# Learning what CopZ asks of an antibody, one mutant at a time

Target, copper resistance protein CopZ from Gemmatimonadota: MERITLKVSGMSCGHCVQAVRKAITAVEGATLEQLAIGSATVAYDPSRTTVGALIEAVGDAGYDAQEVT

Starting antibody, heavy-chain and light-chain variable domains, each numbered sequentially from its first residue: VH: EVQLVESGGGLVQPGGSLRLSCATSGFTLPDMLMSWVRQPPGKALEWLGFIRDEHDGSTTEYSASVKGRFSISRDNSQSILYLQMNTLRAEDSATYYCARARAGSFAMFYWGQGTSVTVSS VL: DIVMTQSPSSLAVSAGEKVTMSCKSSQSLFDSDINQNNLAWYQQKPGQSPKLLIYWASTRRSGVPDRFTGSGSGTDFTLTINGVQAEDLAVYYCKQGYSGLTFGGGTKLELK

Predicted starting complex, target first:
Amino acid sequence: MERITLKVSGMSCGHCVQAVRKAITAVEGATLEQLAIGSATVAYDPSRTTVGALIEAVGDAGYDAQEVT
Amino acid sequence: EVQLVESGGGLVQPGGSLRLSCATSGFTLPDMLMSWVRQPPGKALEWLGFIRDEHDGSTTEYSASVKGRFSISRDNSQSILYLQMNTLRAEDSATYYCARARAGSFAMFYWGQGTSVTVSS
Amino acid sequence: DIVMTQSPSSLAVSAGEKVTMSCKSSQSLFDSDINQNNLAWYQQKPGQSPKLLIYWASTRRSGVPDRFTGSGSGTDFTLTINGVQAEDLAVYYCKQGYSGLTFGGGTKLELK
């Protein structure tokens, strides 16, 4: 299990937070640990998924995500 | 699969009005930032405006070239995005695209195939 | 309004060559809140709709080949195609998303 924080651009409200939560929790091998406006912390199994897949899932919900080191 | 299909283009006289439709599927339209872009024949792309997702208030923004003449709306029950064009001019002749963008970058990840509008006497 | 200027307006190269094209903005596109330049590159092949290649100046969209590289910051941006292929024949547009949205005039890529 690895952990990353994504910076999520374009979130402005609590409903946006729920859309991002749904998108991340749908990714197999990923567990959402923290979520707030502009930020998501995700634990994931690198044998099952990737940071790129997490970014794409958030993108499919309508928001840009980028990895924060 | 995300699909965007524009329709409603055609020939219209100067001063006339036309409403374009963008039928959407594969996503929840009111959850997304949507945009209209046009391209006159042989010329560059021109952004026209966008409508923000419902959670961000469905607010609209327009380019200076169309503000006051064009308006963007959607019918969430039918999953259709609209562009209402009033007071049409010859320079409005173009192919019109709808696009789905991401709210942070406003980068347009999905585009329709376009519909043609010709404004001529 | 932010003006976007692309150069050259067209260029012709042989397959396999490295191509660079310029996009300049009248104002900085750097957004300090997100630490990113809000500049995107689109490809439009003849008879087709535009397709997004690059956003945030240098982030390649998933599925875009590695030969496409975006670089630059502030007001000066470059799209590089390292080893041009026949399918890269297109017009390339930059677009700012910092304040409103503005496309550049495009750069047409042709093969000799």
């Amino acid at each position: 299990m690895e952990r990353i924080t994504l910076k999520v651009s374009g979130m402005s409200c609590g409903h946006c937070v729920q859309a991002v939560r749904k998108a991340i929790t749908a990714v197999e091998g990923a567990t959402l640990e923290q979520l707030a406006i502009g930020s998501a912390t995700v634990a994931y199994d690198p044998s099952r998924t990737t940071v790129g897949a997490l970014i794409e899932a958030v993108g499919d919900a309508g928001y840009d995500a980028q990895e924060v080191t | 699969e995300v699909q965007l299909v524009e329709s409603g283009g055609g020939l219209v006289q100067p001063g006339g009005s036309l409403r374009l439709s963008c039928a959407t599927s594969g996503f929840t339209l009111p959850d997304m930032l949507m945009s209209w872009v046009r391209q006159p024949p042989g010329k560059a792309l021109e952004w026209l405006g966008f409508i923000r997702d419902e959670h961000d208030g469905s607010t609209t923004e327009y380019s200076a070239s169309v503000k006051g003449r064009f308006s963007i709306s959607r019918d969430n029950s039918q999953s259709i995005l609209y562009l209402q064009m009033n007071t049409l001019r010859a320079e409005d002749s173009a192919t019109y695209y709808c696009a789905r963008a991401r709210a942070g970058s406003f980068a347009m990840f999905y585009w329709g195939q376009g519909t043609s509008v010709t404004v001529s006497s | 309004d932010i003006v976007m200027t692309q150069s050259p307006s067209s260029l012709a190269v042989s397959a396999g060559e490295k191509v660079t094209m310029s996009c300049k903005s009248s104002q900085s596109l750097f957004d300090s809140d997100i630490n990113q330049n809000n500049l995107a590159w689109y490809q439009q092949k003849p008879g087709q709709s535009p397709k997004l290649l690059i956003y945030w100046a240098s982030t390649r969209r998933s599925g875009v080949p590695d030969r496409f590289t975006g670089s630059g910051s502030g007001t000066d941006f470059t799209l590089t195609i390292n080893g041009v292929q026949a399918e890269d024949l297109a017009v390339y547009y930059c677009k700012q998303g910092y304040s409103g949205l503005t496309f550049g005039g495009g750069t047409k890529l042709e093969l000799k």

The structures and binding outcomes described here are all computed, not measured, and any of them could be wrong.

## 1. Heavy-chain G104->N with light-chain S62->H

Scoring heavy-chain G104->N together with light-chain S62->H suggests much poorer binding to the target, so the starting design remains the current lead. In that lead, G104 sits in CDR-H3 and only grazes target S9, G10 and D64, while light-chain S62, in CDR-L2, packs against target E56. With both mutations present, the model no longer settles on a reliable bound arrangement, so there are no new contacts to interpret. Both replacements are bulkier than the originals, and crowding is a possible cause, but the pair cannot tell us which position is responsible.

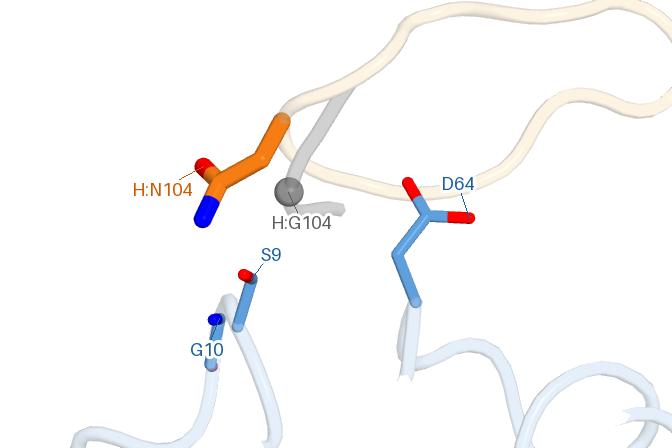
Heavy-chain G104->N near target S9, G10 and D64, with the old side chain in gray, the new one in orange and the target's residues in blue. Each close-up shows one of several predicted models, with close polar atoms joined by dashes; only those that persist from model to model count as bonds in the text.

## 2. Heavy-chain H55->Y with light-chain G97->S

If heavy-chain H55->Y and light-chain G97->S are engineered into this binder, the target is predicted to find it a tighter partner. The improvement is plain, and both mutations carry forward. Residue 55, in CDR-H2, packs on target C13 and H15 as histidine and keeps both contacts as tyrosine. The larger aromatic ring may cover that patch more fully. Light-chain residue 97, in CDR-L3, has no steady target contact before or after.

Elsewhere, heavy-chain R102 gains a hydrogen bond to the backbone of target G59, and light-chain W56 now packs on target Q66. In exchange, light-chain I34 loses its packing on K7, and light-chain Q36 loses its contacts with Q66. Since the mutations arrive together, the gain cannot be assigned to the tyrosine alone.

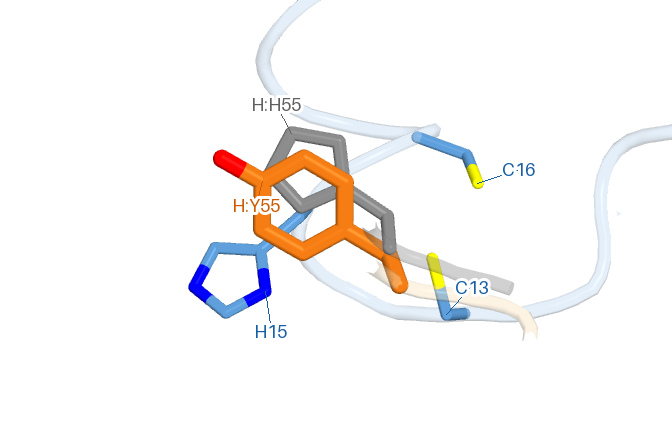
Heavy-chain H55->Y beside target C13, H15 and C16.

## 3. Heavy-chain A103->K and S105->R with light-chain Q36->E

When heavy-chain A103->K, heavy-chain S105->R and light-chain Q36->E were modeled, the complex with the target was predicted to be strongly destabilized. The current lead is unchanged. In it, CDR-H3 residue A103 packs on target G10 and Y63 and pairs backbone to backbone with G62. Its neighbor S105 hydrogen-bonds to target D64 through both its backbone and its side chain. Light-chain Q36, in CDR-L1, makes only marginal contact with Q66.

None of these contacts can be traced with confidence in the mutant. Two long, positively charged side chains replace two small ones in CDR-H3, and their bulk may be hard to accommodate. Any attraction to the acidic D64 evidently doesn't compensate in the prediction, though the three mutations can't be separated.

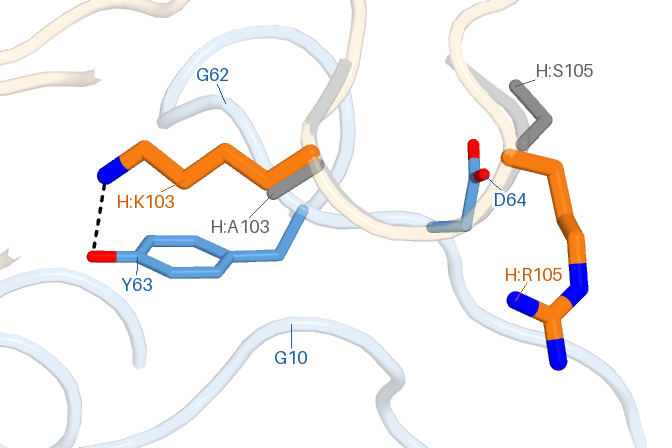
Heavy-chain A103->K and S105->R near target G10, G62, Y63 and D64.

## 4. Light-chain Y55->P

Introduced into the current lead, light-chain Y55->P is predicted to produce a loss in binding to the target. It is a plain loss rather than a large one, and the tyrosine stays. Y55 is a framework residue next to CDR-L2 that lightly touches target D64; proline makes no steady contact there.

The surroundings shift in both directions. Heavy-chain R102 loses its salt bridge with D64 but packs on Y63, and light-chain W56 lets go of Q66 while Q36 regains a hydrogen bond to it. Heavy-chain G104 also gains a backbone hydrogen bond to D64. Losing the large aromatic side chain beside D64 probably contributes to the weaker prediction.

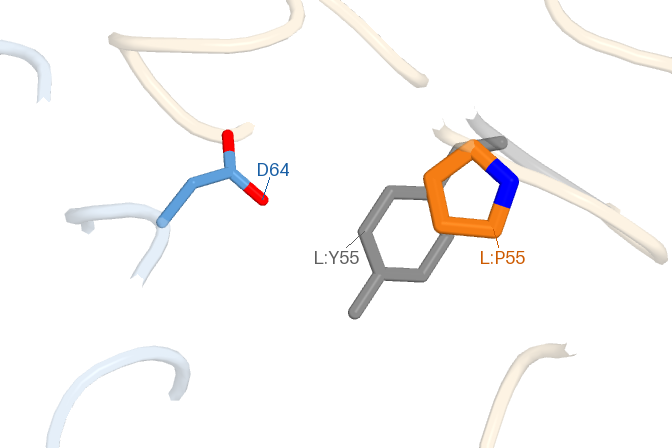
Light-chain Y55->P beside target D64.

## 5. Heavy-chain M32->Y, Y55->N and S105->N

For the variant carrying heavy-chain M32->Y, Y55->N and S105->N, binding to the target probably deteriorates, and by a wide margin. The current lead stands. Its M32, in CDR-H1, packs on target A61; Y55 covers C13 and H15; and S105 holds D64 with two hydrogen bonds.

The mutant yields no dependable pose, so the fate of each contact is unknown. Asparagine at 55 is smaller and lacks an aromatic ring, which plausibly weakens the cover over C13 and H15. That remains a suspicion, because three contact residues change at once.

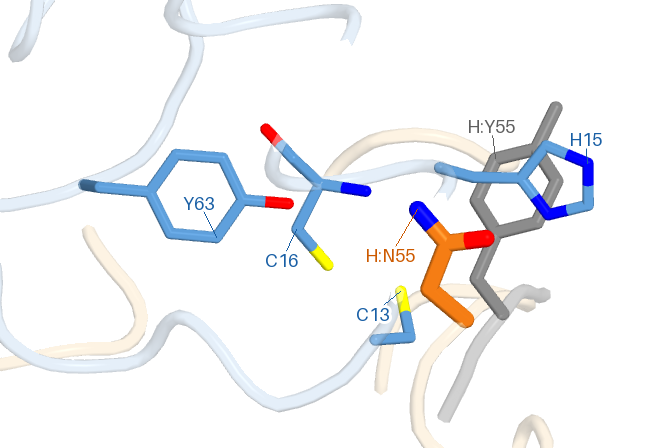
Heavy-chain Y55->N, laid onto the earlier design's pose, near target C13, H15, C16 and Y63.

## 6. Heavy-chain R100->T, A103->S and S105->D

Scoring heavy-chain R100->T, A103->S and S105->D together suggests far poorer binding to the target, and none of the three is kept. All lie in CDR-H3. In the current lead, R100 brushes target G59 and D60, A103 packs on G10 and Y63 while pairing with the backbone of G62, and S105 hydrogen-bonds to D64.

Again the model finds no trustworthy placement. Aspartate at 105 would put a negative charge close to the negative charge of target D64, a likely source of repulsion. How much the other two mutations add can't be told from this mutant.

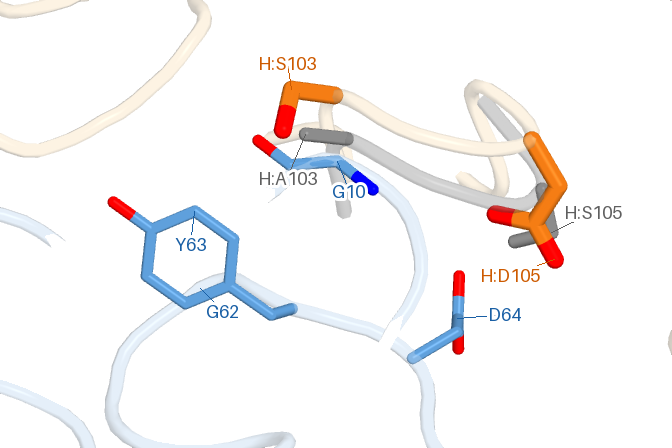
Heavy-chain A103->S and S105->D, laid onto the earlier design's pose, near target G10, G62, Y63 and D64.

## 7. Heavy-chain D53->N

If heavy-chain D53->N is engineered into this binder, the target is predicted to find it a tighter partner. The gain is plain, and N53 joins the current lead. In CDR-H2, the original aspartate only skims target Y63, whereas asparagine forms a hydrogen bond to it. Swapping a charged side chain for a neutral polar one of similar size appears to suit this spot.

Nearby, heavy-chain R102 begins packing on Y63 and gives up its hydrogen bond to the backbone of G59. G104 gains a backbone hydrogen bond to D64.

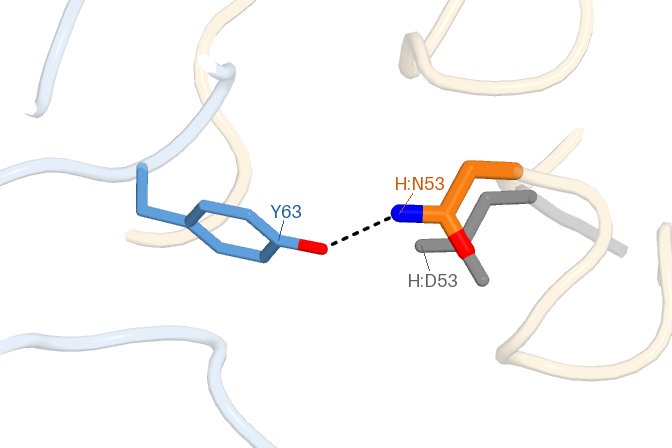
Heavy-chain D53->N facing target Y63.

## 8. Heavy-chain S105->K

When heavy-chain S105->K was modeled, the complex with the target was predicted to be strongly destabilized, so serine remains in the current lead. This mutant tests the CDR-H3 position alone. S105 hydrogen-bonds to target D64 with both its backbone and its side chain; with lysine, no reliable bound pose emerges.

Opposite charges might have been expected to help here. The prediction suggests instead that lysine's length is a poor fit where a small polar side chain serves well.

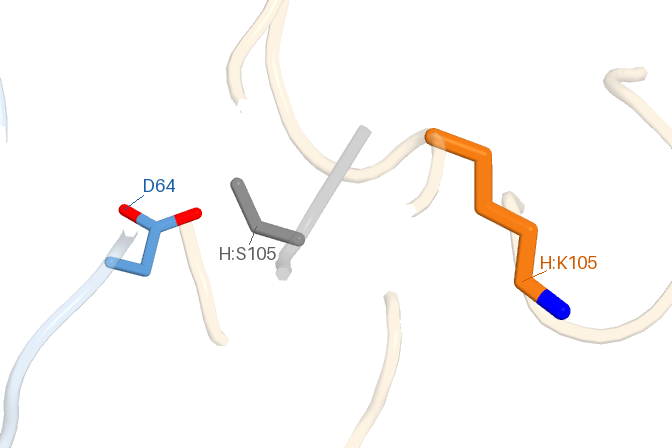
Heavy-chain S105->K, laid onto the earlier design's pose, near target D64.

## 9. Heavy-chain P30->G and F106->L with light-chain S99->N

Introduced into the current lead, heavy-chain P30->G, heavy-chain F106->L and light-chain S99->N are together predicted to produce a gain in binding to the target. It is a plain gain, and all three carry forward. Yet P30, in CDR-H1, and light-chain S99, in CDR-L3, have no steady target contact before or after mutation. In CDR-H3, residue 106 makes the same faint contact with target D64 as phenylalanine or leucine.

The contacts therefore don't explain the improvement, and no single mutation can claim it.

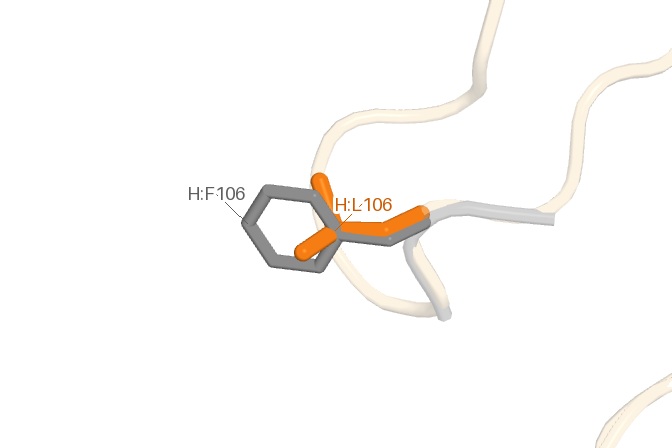
Heavy-chain F106->L, with no target residue close enough to be drawn.

## 10. Heavy-chain D56->S

For the heavy-chain D56->S variant, binding to the target probably persists unchanged, and the current lead keeps its aspartate. This CDR-H2 residue hydrogen-bonds to target S12, and the replacement serine does the same. Both side chains are polar, so a negative charge doesn't seem essential for this contact.

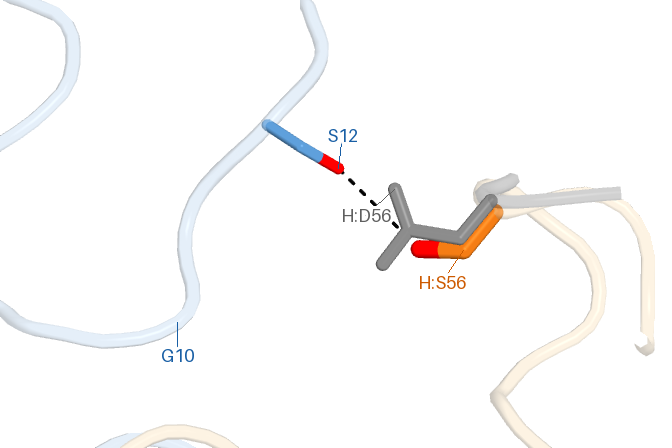
Heavy-chain D56->S near target G10 and S12.

## 11. Heavy-chain N53->D with light-chain Y55->W

Scoring heavy-chain N53->D together with light-chain Y55->W suggests much poorer binding to the target, and neither is adopted. The first mutation restores the original CDR-H2 aspartate, and the hydrogen bond to target Y63 fades to a slight touch. The second gives the light-chain framework position a hydrogen bond to D64 in place of a glancing contact.

That new bond doesn't rescue the mutant. Heavy-chain R102 loses its salt bridge with E56 and its packing on Y63, and light-chain W56 loses A65. The loss at residue 53 fits the earlier preference for asparagine, but the tryptophan may also do harm.

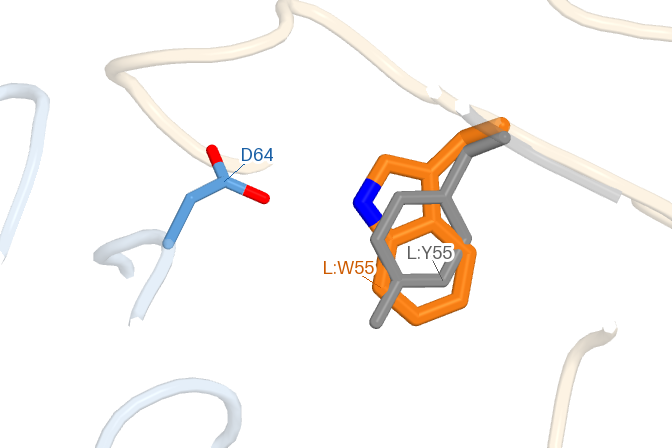
Light-chain Y55->W beside target D64.

## 12. Heavy-chain A103->E

If heavy-chain A103->E is engineered into this binder, the target is predicted to find it an essentially unchanged partner. The current lead retains alanine. In CDR-H3, A103 packs on target G10 and pairs backbone to backbone with G62. Glutamate preserves both contacts, adds packing on Y63 and extends the backbone pairing to D64.

Against those additions, R102 loses its packing on Y63, though it gains a hydrogen bond to the backbone of G59, and G104 loses its backbone hydrogen bond to D64. These gains and losses may roughly cancel.

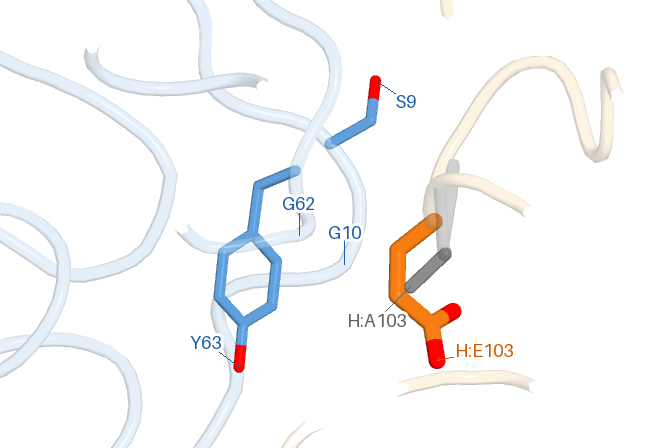
Heavy-chain A103->E near target S9, G10, G62 and Y63.

## 13. Heavy-chain G104->Q

When heavy-chain G104->Q was modeled, the complex with the target was predicted to be stabilized. The improvement is plain, and Q104 enters the current lead. Glycine at this CDR-H3 position offers target D64 only a backbone hydrogen bond. Glutamine keeps that bond and packs on S9 and D64, so its added side-chain surface is a likely advantage.

The gain comes despite losses elsewhere: R102 gives up its salt bridge with E56 and its packing on Y63, and light-chain S62 no longer packs on E56.

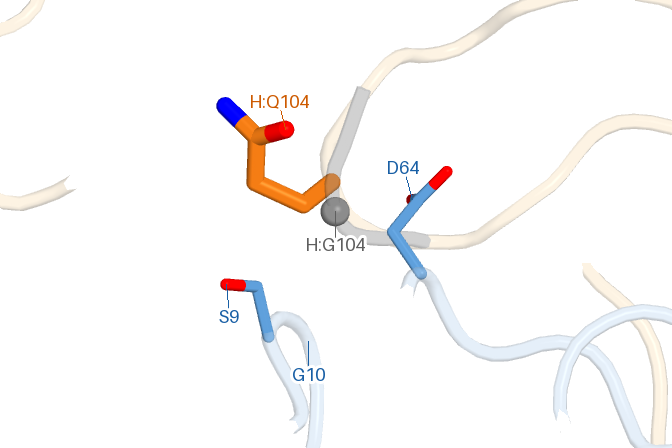
Heavy-chain G104->Q near target S9, G10 and D64.

## 14. Heavy-chain R100->Y

Introduced into the current lead, heavy-chain R100->Y is predicted to produce a large loss in binding to the target, so arginine stays. In CDR-H3, R100 barely meets target G59 and D60. Tyrosine appears more engaged, hydrogen-bonding to the backbone of both residues and packing on G62.

The listed contacts don't explain the result; they would suggest the opposite. A richer set of contacts at one residue is no guarantee of better predicted binding overall.

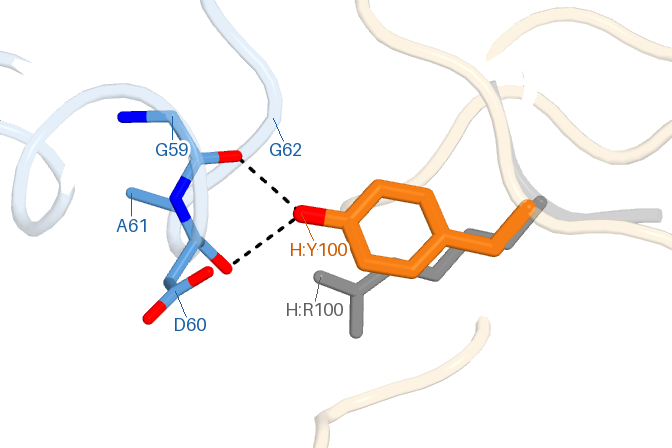
Heavy-chain R100->Y near target G59, D60, A61 and G62.

## 15. Heavy-chain S105->A with light-chain D33->Y

For the variant with heavy-chain S105->A and light-chain D33->Y, binding to the target probably deteriorates, again by a wide margin. The current lead is retained. Alanine at 105 keeps the backbone hydrogen bond to target D64 but loses the side-chain one, since it has no hydroxyl group. In CDR-L1, residue 33 keeps its backbone hydrogen bond to K7 as either aspartate or tyrosine.

The missing side-chain bond is a reasonable suspect, although the light-chain mutation could contribute.

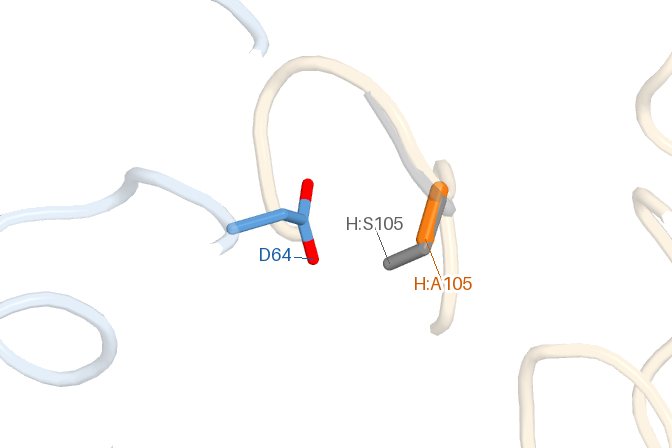
Heavy-chain S105->A beside target D64.

## The final design

The best design overall is the G104->Q mutant, which also carries heavy-chain P30->G, D53->N, H55->Y and F106->L, and light-chain G97->S and S99->N. It is predicted to bind far better than the starting antibody.

Final antibody, heavy-chain and light-chain variable domains: VH: EVQLVESGGGLVQPGGSLRLSCATSGFTLGDMLMSWVRQPPGKALEWLGFIRNEYDGSTTEYSASVKGRFSISRDNSQSILYLQMNTLRAEDSATYYCARARAQSLAMFYWGQGTSVTVSS VL: DIVMTQSPSSLAVSAGEKVTMSCKSSQSLFDSDINQNNLAWYQQKPGQSPKLLIYWASTRRSGVPDRFTGSGSGTDFTLTINGVQAEDLAVYYCKQSYNGLTFGGGTKLELK

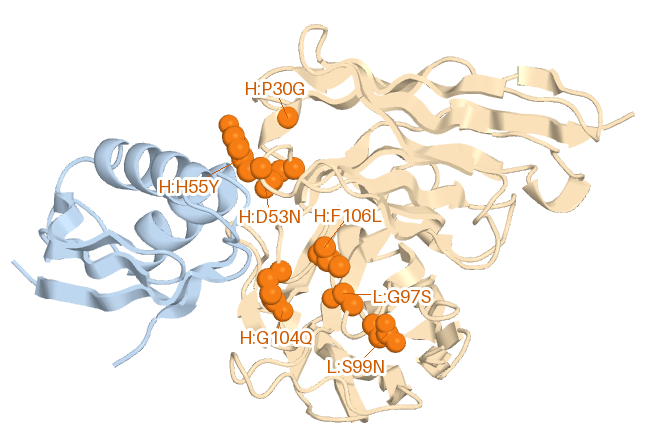
The whole final complex, with the target in pale blue, the binder in pale orange and the side chains that differ from the start shown as orange spheres.

## What this target wants from a binder

The predictions favor a heavy-chain-led interface centered on CDR-H2 and CDR-H3. At heavy-chain 55, they favor a large aromatic side chain over target C13 and H15, though tyrosine was never tested alone. At 53, neutral, polar asparagine is preferred for its hydrogen bond to Y63. At 56, either aspartate or serine can serve S12.

In CDR-H3, the clearest advice is to keep S105, small and able to hydrogen-bond to D64 through its side chain. Lysine fails there alone, and arginine, asparagine, aspartate and alanine all fail in combinations. Glutamine suits 104; asparagine appeared there only in a failed pair, so it isn't excluded. Position 103 tolerates alanine or glutamate, while lysine and serine remain unresolved. R100 is best left alone, even though its own contacts are slight.

On the light chain, the predictions favor keeping Y55 rather than proline, with tryptophan doubtful. I34 and W56 complete the final interface through K7, D64, A65 and Q66, but neither was mutated, so their side-chain needs are untested. Above all, avoid disturbing the small polar contact with D64, and don't judge a mutation by its new contacts alone.